Target, a bacterial cysteine-rich CPCC protein: MFYPCPCCGYLTRIEEEHGTYGICPVCYWEDDELQYREPDLPGGANDESLNEARVHFKKCGACAPMFVNDVRKPLPDEIPINNKK

Starting binder, a nanobody of 125 residues: QVQLVESGGGSVQAGGSLRLSCVASGDIDDILLMGWFRQAPGKEREGVAALQVARQIPYYADSVKGRFTVSLDNAKNTVYLQMNSLKPEDTALYYCAAIGPGDYSEDGNDDWAYWGQGTQVTVSA

In silico complex, binder last:
Amino acid sequence: MFYPCPCCGYLTRIEEEHGTYGICPVCYWEDDELQYREPDLPGGANDESLNEARVHFKKCGACAPMFVNDVRKPLPDEIPINNKK
Amino acid sequence: QVQLVESGGGSVQAGGSLRLSCVASGDIDDILLMGWFRQAPGKEREGVAALQVARQIPYYADSVKGRFTVSLDNAKNTVYLQMNSLKPEDTALYYCAAIGPGDYSEDGNDDWAYWGQGTQVTVSA
Repeated sequence: MFYPCPCCGYLTRIEEEHGTYGICPVCYWEDDELQYREPDLPGGANDESLNEARVHFKKCGACAPMFVNDVRKPLPDEIPINNKK
Repeated sequence: QVQLVESGGGSVQAGGSLRLSCVASGDIDDILLMGWFRQAPGKEREGVAALQVARQIPYYADSVKGRFTVSLDNAKNTVYLQMNSLKPEDTALYYCAAIGPGDYSEDGNDDWAYWGQGTQVTVSA
């Protein structure tokens, strides 16, 4: 029943639809529907665009460097391989 | 859209090794995770290994830990599954899969949006 975060891919979203403004606890991406649909758009719920957030996540483990101390490792149920189909 | 093509399946004796490959093409910059699944006849498809691509963090099913290794060659856009100490229980059709932006399957709670055709692995006693 969980869905992938568009920034990190871990199963941290409760709703299938985007735009809930939920915050991914693993990377801190905030679920802004417009930034999801327009991945180069900055200045929404997140200052960075989705594409910028993915670059930050690769480099530092959070959607922006300011959140590196706020994120956590994924829980077992958030790792897609651990959920049975 | 992402396309995944597996290769490297075959027949080996128990205790042997095989290396599976999965070549990704298309919108590959959008891939967040890549993984390996398997399905034996009459059984449900099960996860084997996954790799979070950006951080290169691997995950394994308990049944394969210490025997299988997932890795990525960024230059070739290829994910590998090195399978050592193979057992007859590892006999299955092995699928490569990916998580990325896009539509997801609505039935069966499948979070993996892209799937390959599968490659057969057969391990003889």

The site combines the target's loop from P4 to L11, a helical patch around R54, F57 and K58, and the C-terminal stretch around P80. In the binder's CDR1, D30 forms a salt bridge with target R54, and L32 and L33 rest on the loop. CDR2 meets target Y10 and the helix through Q52, A54, R55 and Y59, while CDR3 reaches target P4, L11, R54 and P80. Numbering is sequential along each chain rather than by an antibody scheme.

All structures and binding changes here are computed, not measured. Each trial applies its swaps to the binder and is compared with the best design so far.

As a result of Y59N/P101I/Y104R, much predicted affinity is lost. Binder Y59 hydrogen-bonds to target Y10 and lies against Y10 and I79, whereas the shorter asparagine keeps only I79. I101 meets target R54 as the proline does, R104 finds no lasting partner, and the pose shifts. Losing Y10 is a plausible cause, though no swap is isolated.

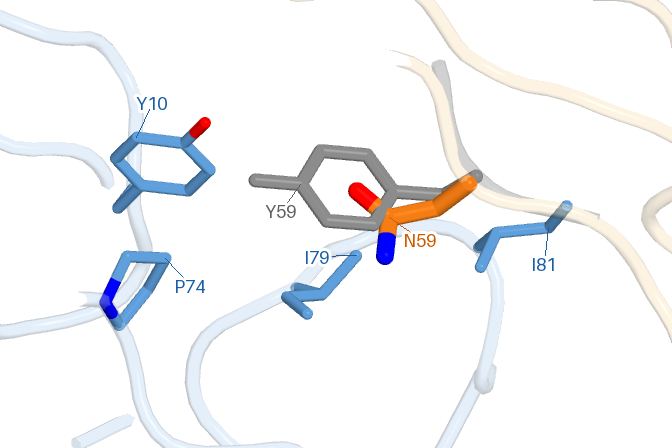
Y59N near target Y10, P74, I79 and I81, with the old side chain gray, the new one orange and target residues blue. Here and below, any dashes link polar atoms that lie close in one sampled model; the text counts only contacts that most of the models share.

Given L32K/L33F/A54Y/R55D, modelled binding drops sharply. Binder L32 covers target P6, C8 and G9; lysine gives these up and brings a positive charge near target R54. D55 trades arginine's hydrogen bonds to the target's K58 and K59 backbone for one to Y10, and Y54 loses target F57. F33 adds contact with Y10, but the binder moves and the set fares badly.

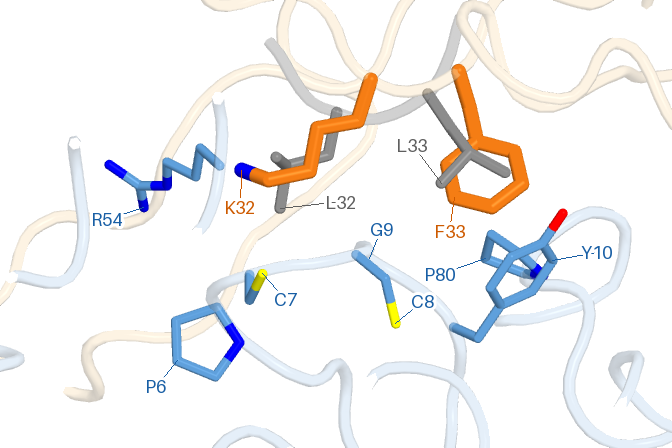
L32K and L33F near target P6, C8, G9, Y10, R54 and P80.

With W112Y, predicted binding improves over the best design so far. Both rings sit against target P80, and this CDR3 tyrosine also hydrogen-bonds to the P80 backbone. Its smaller ring and hydroxyl may fit that spot better. Y112 is carried forward.

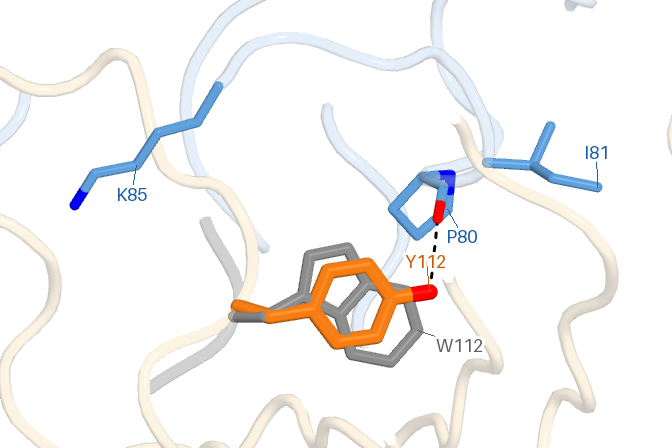
W112Y near target P80, I81 and K85.

Carrying Q52N/R55L/N109G/D111N, the binder is predicted to underperform. N52 keeps glutamine's hydrogen bond to the target's C8 backbone and adds one to Y10, but no longer reaches F57. L55 still leans on target F57 and K58, yet its hydrocarbon side chain cannot replace arginine's hydrogen bonds. G109 only grazes the target, and a new bond from N111 to the target's F2 backbone evidently does not compensate.

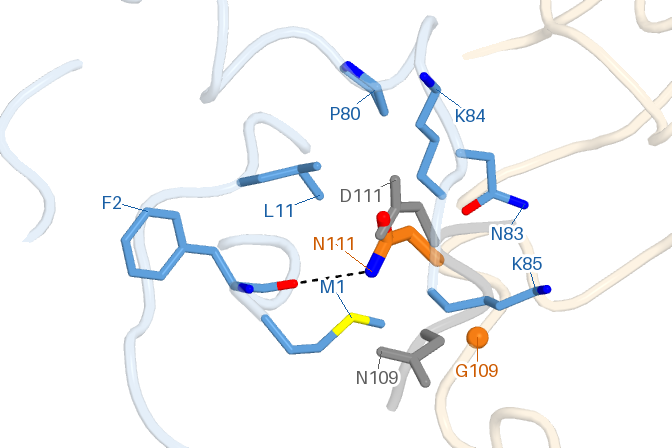
D111N and N109G near target F2, L11, N83 and K84.

L32G/I99L/Y104F costs a great deal of predicted affinity. No reliable complex emerges, so only the old contacts can guide us. Glycine removes the side chain covering target P6, C8 and G9, while the other swaps alter binder residues that touch P4. Stripping the loop of its cover may be the problem.

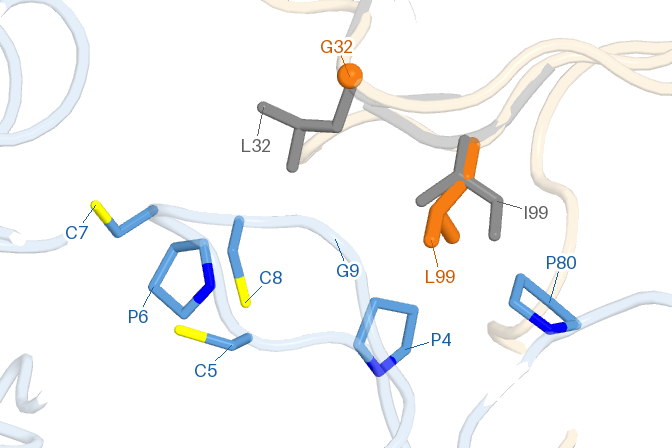
L32G and I99L laid onto the earlier design's pose, near target P4, P6, G9 and P80.

Modelled binding falls steeply given L32I/R55L/P101Y/D111E. Isoleucine branches closer to the backbone than leucine and retains only target G9, while L55 again forfeits the hydrogen bonds to the helix. Y101 lies against target R54, and E111 meets L11 as aspartate does. The visible losses lie mainly at binder positions 32 and 55.

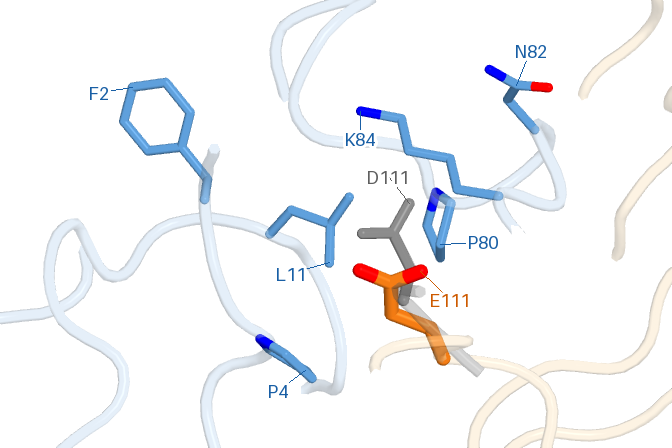
D111E near target P4, L11, P80 and K84.

With L32D/G108A/D111Y, predicted binding deteriorates greatly, and the binder's placement is uncertain. Aspartate puts a charge where leucine covers an uncharged stretch of the target loop, which is probably unfavorable. The added bulk at binder 108, previously without a stable contact, and at 111, beside target L11, could also contribute.

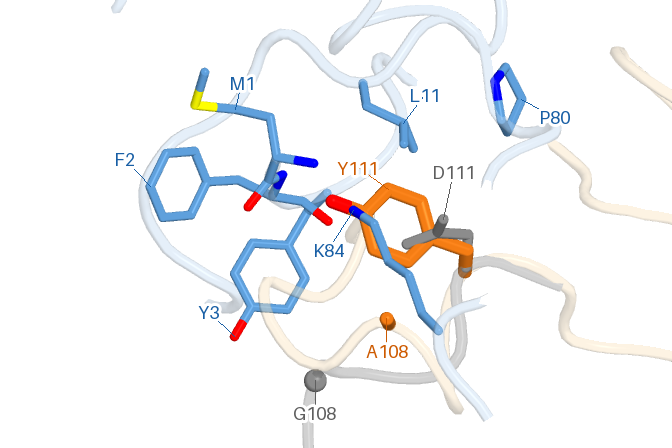
D111Y and G108A laid onto the earlier design's pose, near target F2, L11 and K84.

The Y104F/G108S/N109Y/Y112W binder underperforms in the prediction. F104 moves from target P4 to Y36, Y109 reaches E16 and H18, and S108 stays free. The reversion at 112 undoes an earlier gain, but here tryptophan also hydrogen-bonds to the target's P80 backbone. That bond alone therefore cannot explain tyrosine's advantage, and the contacts leave this decline unclear.

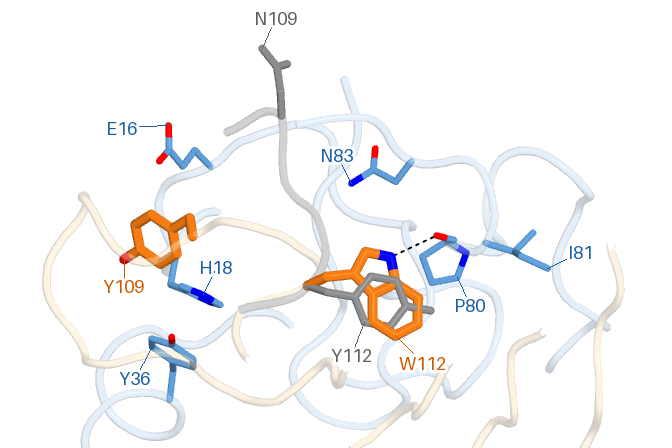
N109Y and Y112W near target E16, H18 and P80, with the old binder laid onto the new pose.

As a result of D110G, predicted affinity is neither gained nor lost. Neither side chain state gives binder 110 a lasting target contact, although neighboring D111 picks up target N83. The aspartate seems dispensable, and the swap is not kept.

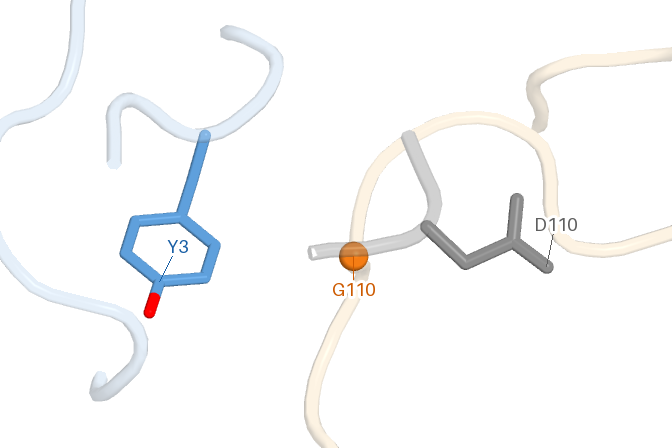
D110G near target Y3, with the old binder laid onto the new pose.

Given L33F/P101Y/A113G, modelled binding rises. F33 keeps target G9 and P80 and extends to Y10. Y101 spreads across target Y36, P39, L50 and R54 and hydrogen-bonds to the Y36 backbone, where proline offers only a main-chain bond to Y36. G113 stays off the target, while binder A50 gains I81. Broader aromatic contact likely helps, and all three swaps are carried forward. Both aromatic swaps appeared earlier in losing sets, a reminder that companions can mask an edit's value.

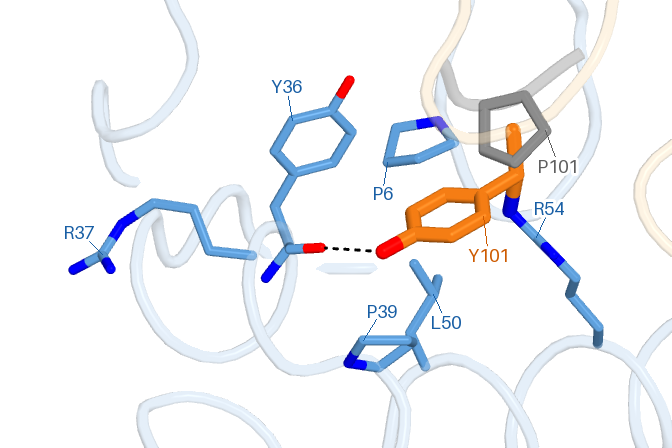
P101Y near target Y36, P39, L50 and R54.

With D30E/L32Y/Y101R/D111M, predicted binding holds steady. Y32 covers the target loop and hydrogen-bonds to the P6 backbone and R54, while M111 extends from L11 to target N83, K84 and K85. However, R101 abandons most of tyrosine's patch and sets like charge beside target R54. E30 loses an already faint contact. Gains and losses may cancel, and nothing is kept.

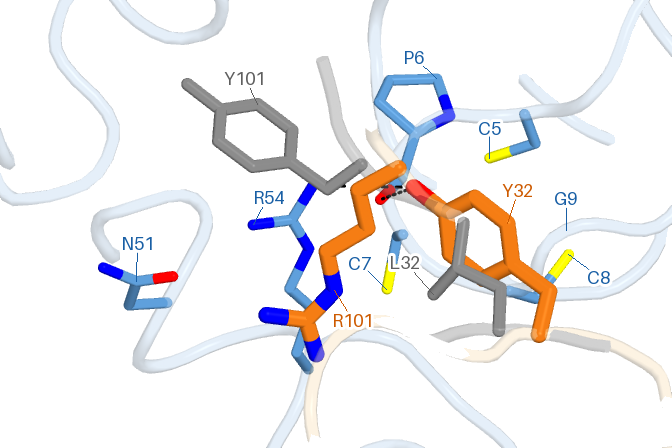
L32Y and Y101R near target P6, C8, G9 and R54.

The F33Y/A50R/Y101N binder is predicted to underperform badly, with no dependable pose. Each swap disturbs a nonpolar contact: a hydroxyl is added near target G9, Y10 and P80, a long charged chain replaces the alanine against I81, and a small amide replaces the ring spanning Y36 to R54. Any of these could be responsible.

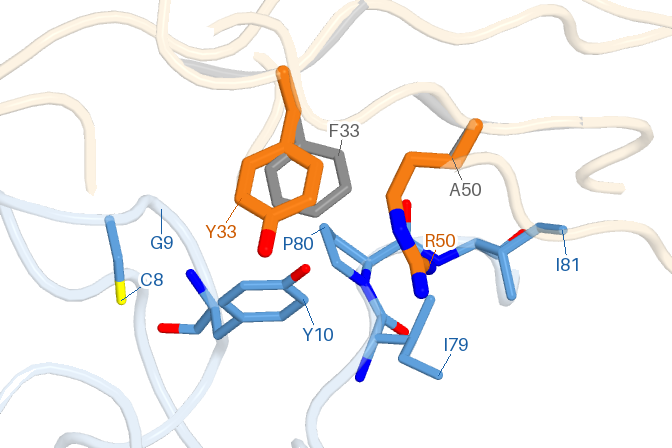
F33Y and A50R laid onto the earlier design's pose, near target G9, Y10, P80 and I81.

Through G102L/S105Y/D110G/D111E, predicted affinity is gained. L102 settles against target Y36, which glycine only brushes. The longer E111 keeps L11, adds target P4, N83 and K84, and hydrogen-bonds with the latter two. Y105 has no stable partner and G110 just skims the tail, though its flexibility might help CDR3 adjust, since binder N109 and Y112 gain main-chain bonds to N83. Credit cannot be divided, and all four swaps are carried forward.

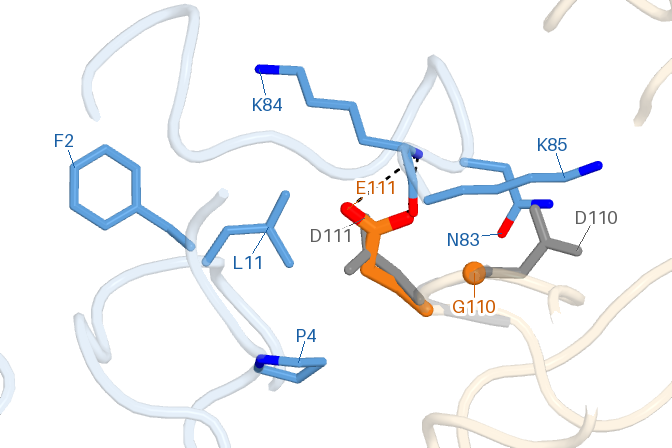
D111E and D110G near target P4, L11, N83 and K84.

Given Q52L/I57E/Y105V, modelled binding drops a long way. L52 still touches target Y10 and F57 but lacks the amide that bonds to the C8 backbone. E57 remains marginal and V105 finds target Y36. The pose shifts and binder L32 loses P6, suggesting that the glutamine helps hold the binder in register.

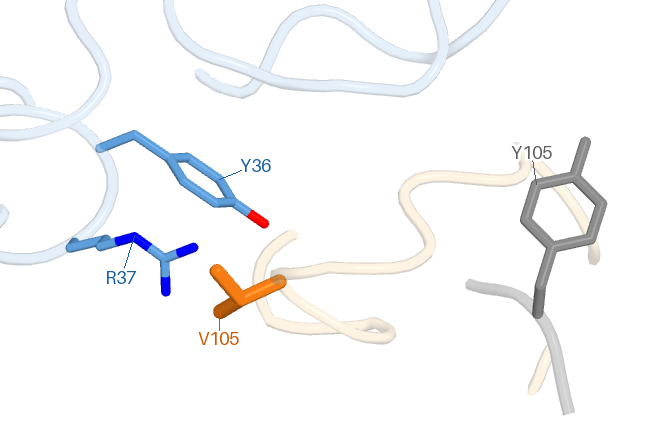
Y105V near target Y36 and R37, with the old binder laid onto the new pose.

With Q52H/R55L/Y104I, predicted binding deteriorates severely, and the binder docks differently. H52 keeps the bond to the target's C8 backbone but leaves Y10 and F57, and L55 exchanges arginine's helix contacts for target R54. Binder 104 moves from target Y3, P4 and H18 to Y10 and F57. These new contacts probably reflect the displacement rather than a better local fit.

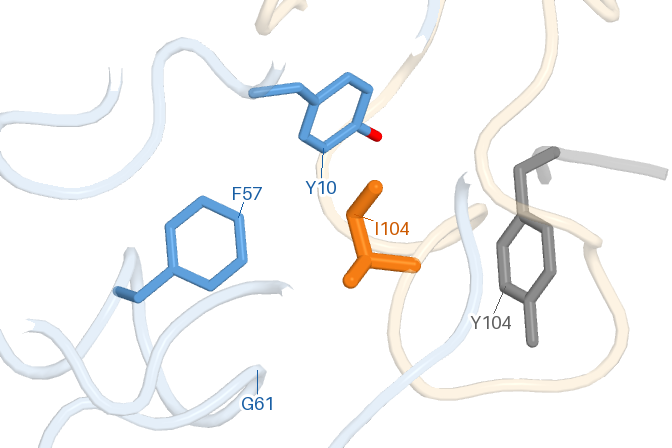
Y104I near target Y10, F57 and G61, with the old binder laid onto the new pose.

The Q52W/Y104E/Y112I binder falls far short in the prediction and yields no trustworthy complex. Tryptophan may be too bulky for glutamine's place among target C8, Y10 and F57. The other swaps remove the rings lying on target P4 and P80, so the cause stays open.

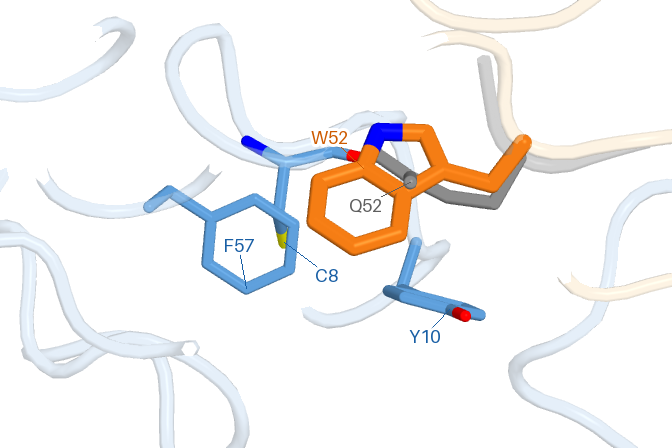
Q52W laid onto the earlier design's pose, near target C8, Y10 and F57.

Y101W leaves predicted affinity about where it is. Tryptophan covers the same target P6, Y36, P39, L50 and R54, without tyrosine's main-chain bond to Y36. This patch appears to accept either large ring, and Y101 stays.

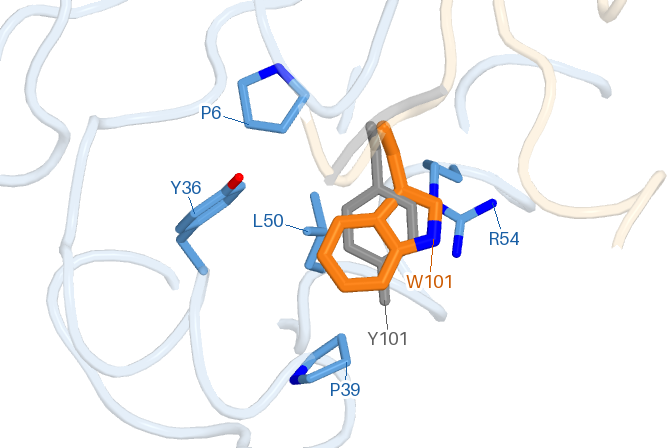
Y101W near target P6, Y36, P39, L50 and R54.

Modelled binding plunges given F33L/Y59L/L102F/Y112F, and no pose is convincing. The swaps remove both binder rings that touch target Y10, along with the hydroxyls at 59 and 112 that bond to Y10 and the P80 backbone. F102 also adds bulk beside target Y36. Several supports change together, so none can be singled out.

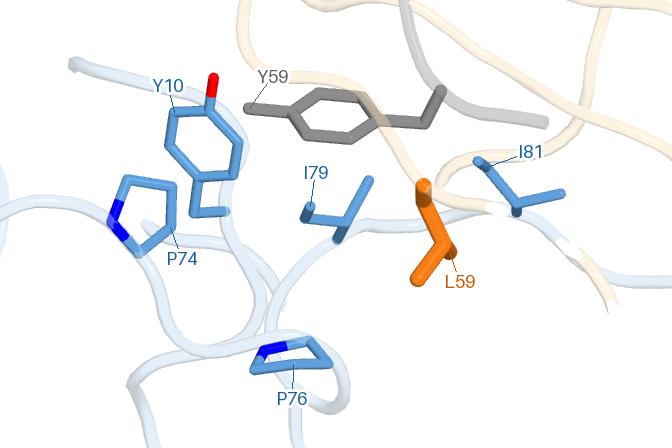
Y59L laid onto the earlier design's pose, near target Y10, I79 and I81.

With F33Y, predicted binding deteriorates sharply. Tyrosine keeps target G9 and P80 but loses Y10, the pose shifts, and neighboring binder L32 comes away from P6 and G9. Because the sole change is a hydroxyl, this spot probably lacks the room or a polar partner for it. The same swap may have contributed to the earlier F33Y/A50R/Y101N loss.

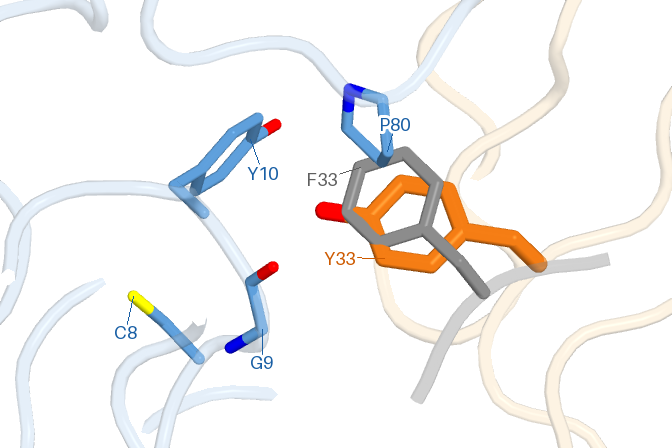
F33Y near target C8, G9, Y10 and P80.

The best design overall carries L33F/P101Y/G102L/S105Y/D110G/D111E/W112Y/A113G. It is predicted to bind far better than the start, and its interface is modelled with confidence.

Its sequence: QVQLVESGGGSVQAGGSLRLSCVASGDIDDILFMGWFRQAPGKEREGVAALQVARQIPYYADSVKGRFTVSLDNAKNTVYLQMNSLKPEDTALYYCAAIGYLDYYEDGNGEYGYWGQGTQVTVSA

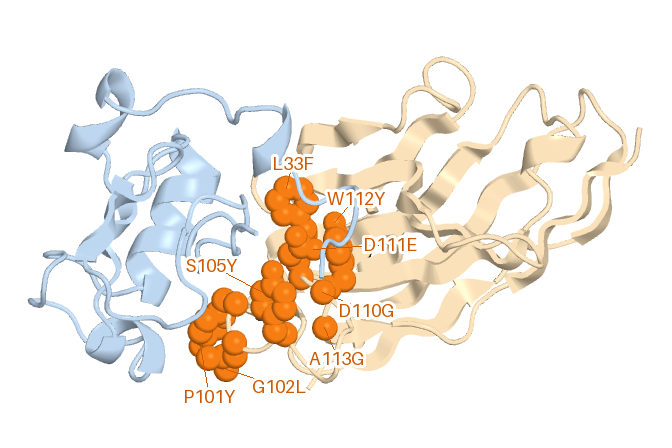
The final complex, with the target pale blue, the binder pale orange and side chains that differ from the start as orange spheres.

The predictions favor a binder that covers the target's P6 to Y10 loop closely. Binder 32 suits leucine, with tyrosine possibly tolerated, whereas sets placing glycine, isoleucine or a charge there fare badly. Binder 33 suits phenylalanine, and adding a hydroxyl is the clearest single thing to avoid.

In CDR2, they favor keeping Q52 for the target's C8 backbone, Y10 and F57, R55 for the K58 and K59 backbone, and Y59 for Y10 and I79. Each combines packing with hydrogen bonding, and every set replacing one loses ground, though none tests it alone.

In CDR3, they favor a large aromatic at 101 across target Y36, P39, L50 and R54, and tyrosine at 112 against P80. Y104 near target P4 appears worth keeping. With less certainty, they favor leucine at 102 against Y36 and a longer side chain such as glutamate at 111, reaching N83 and K84. Positive charge beside target R54 is best avoided, as is giving up the binder's hydrogen bonds to the loop and helix for purely nonpolar contact.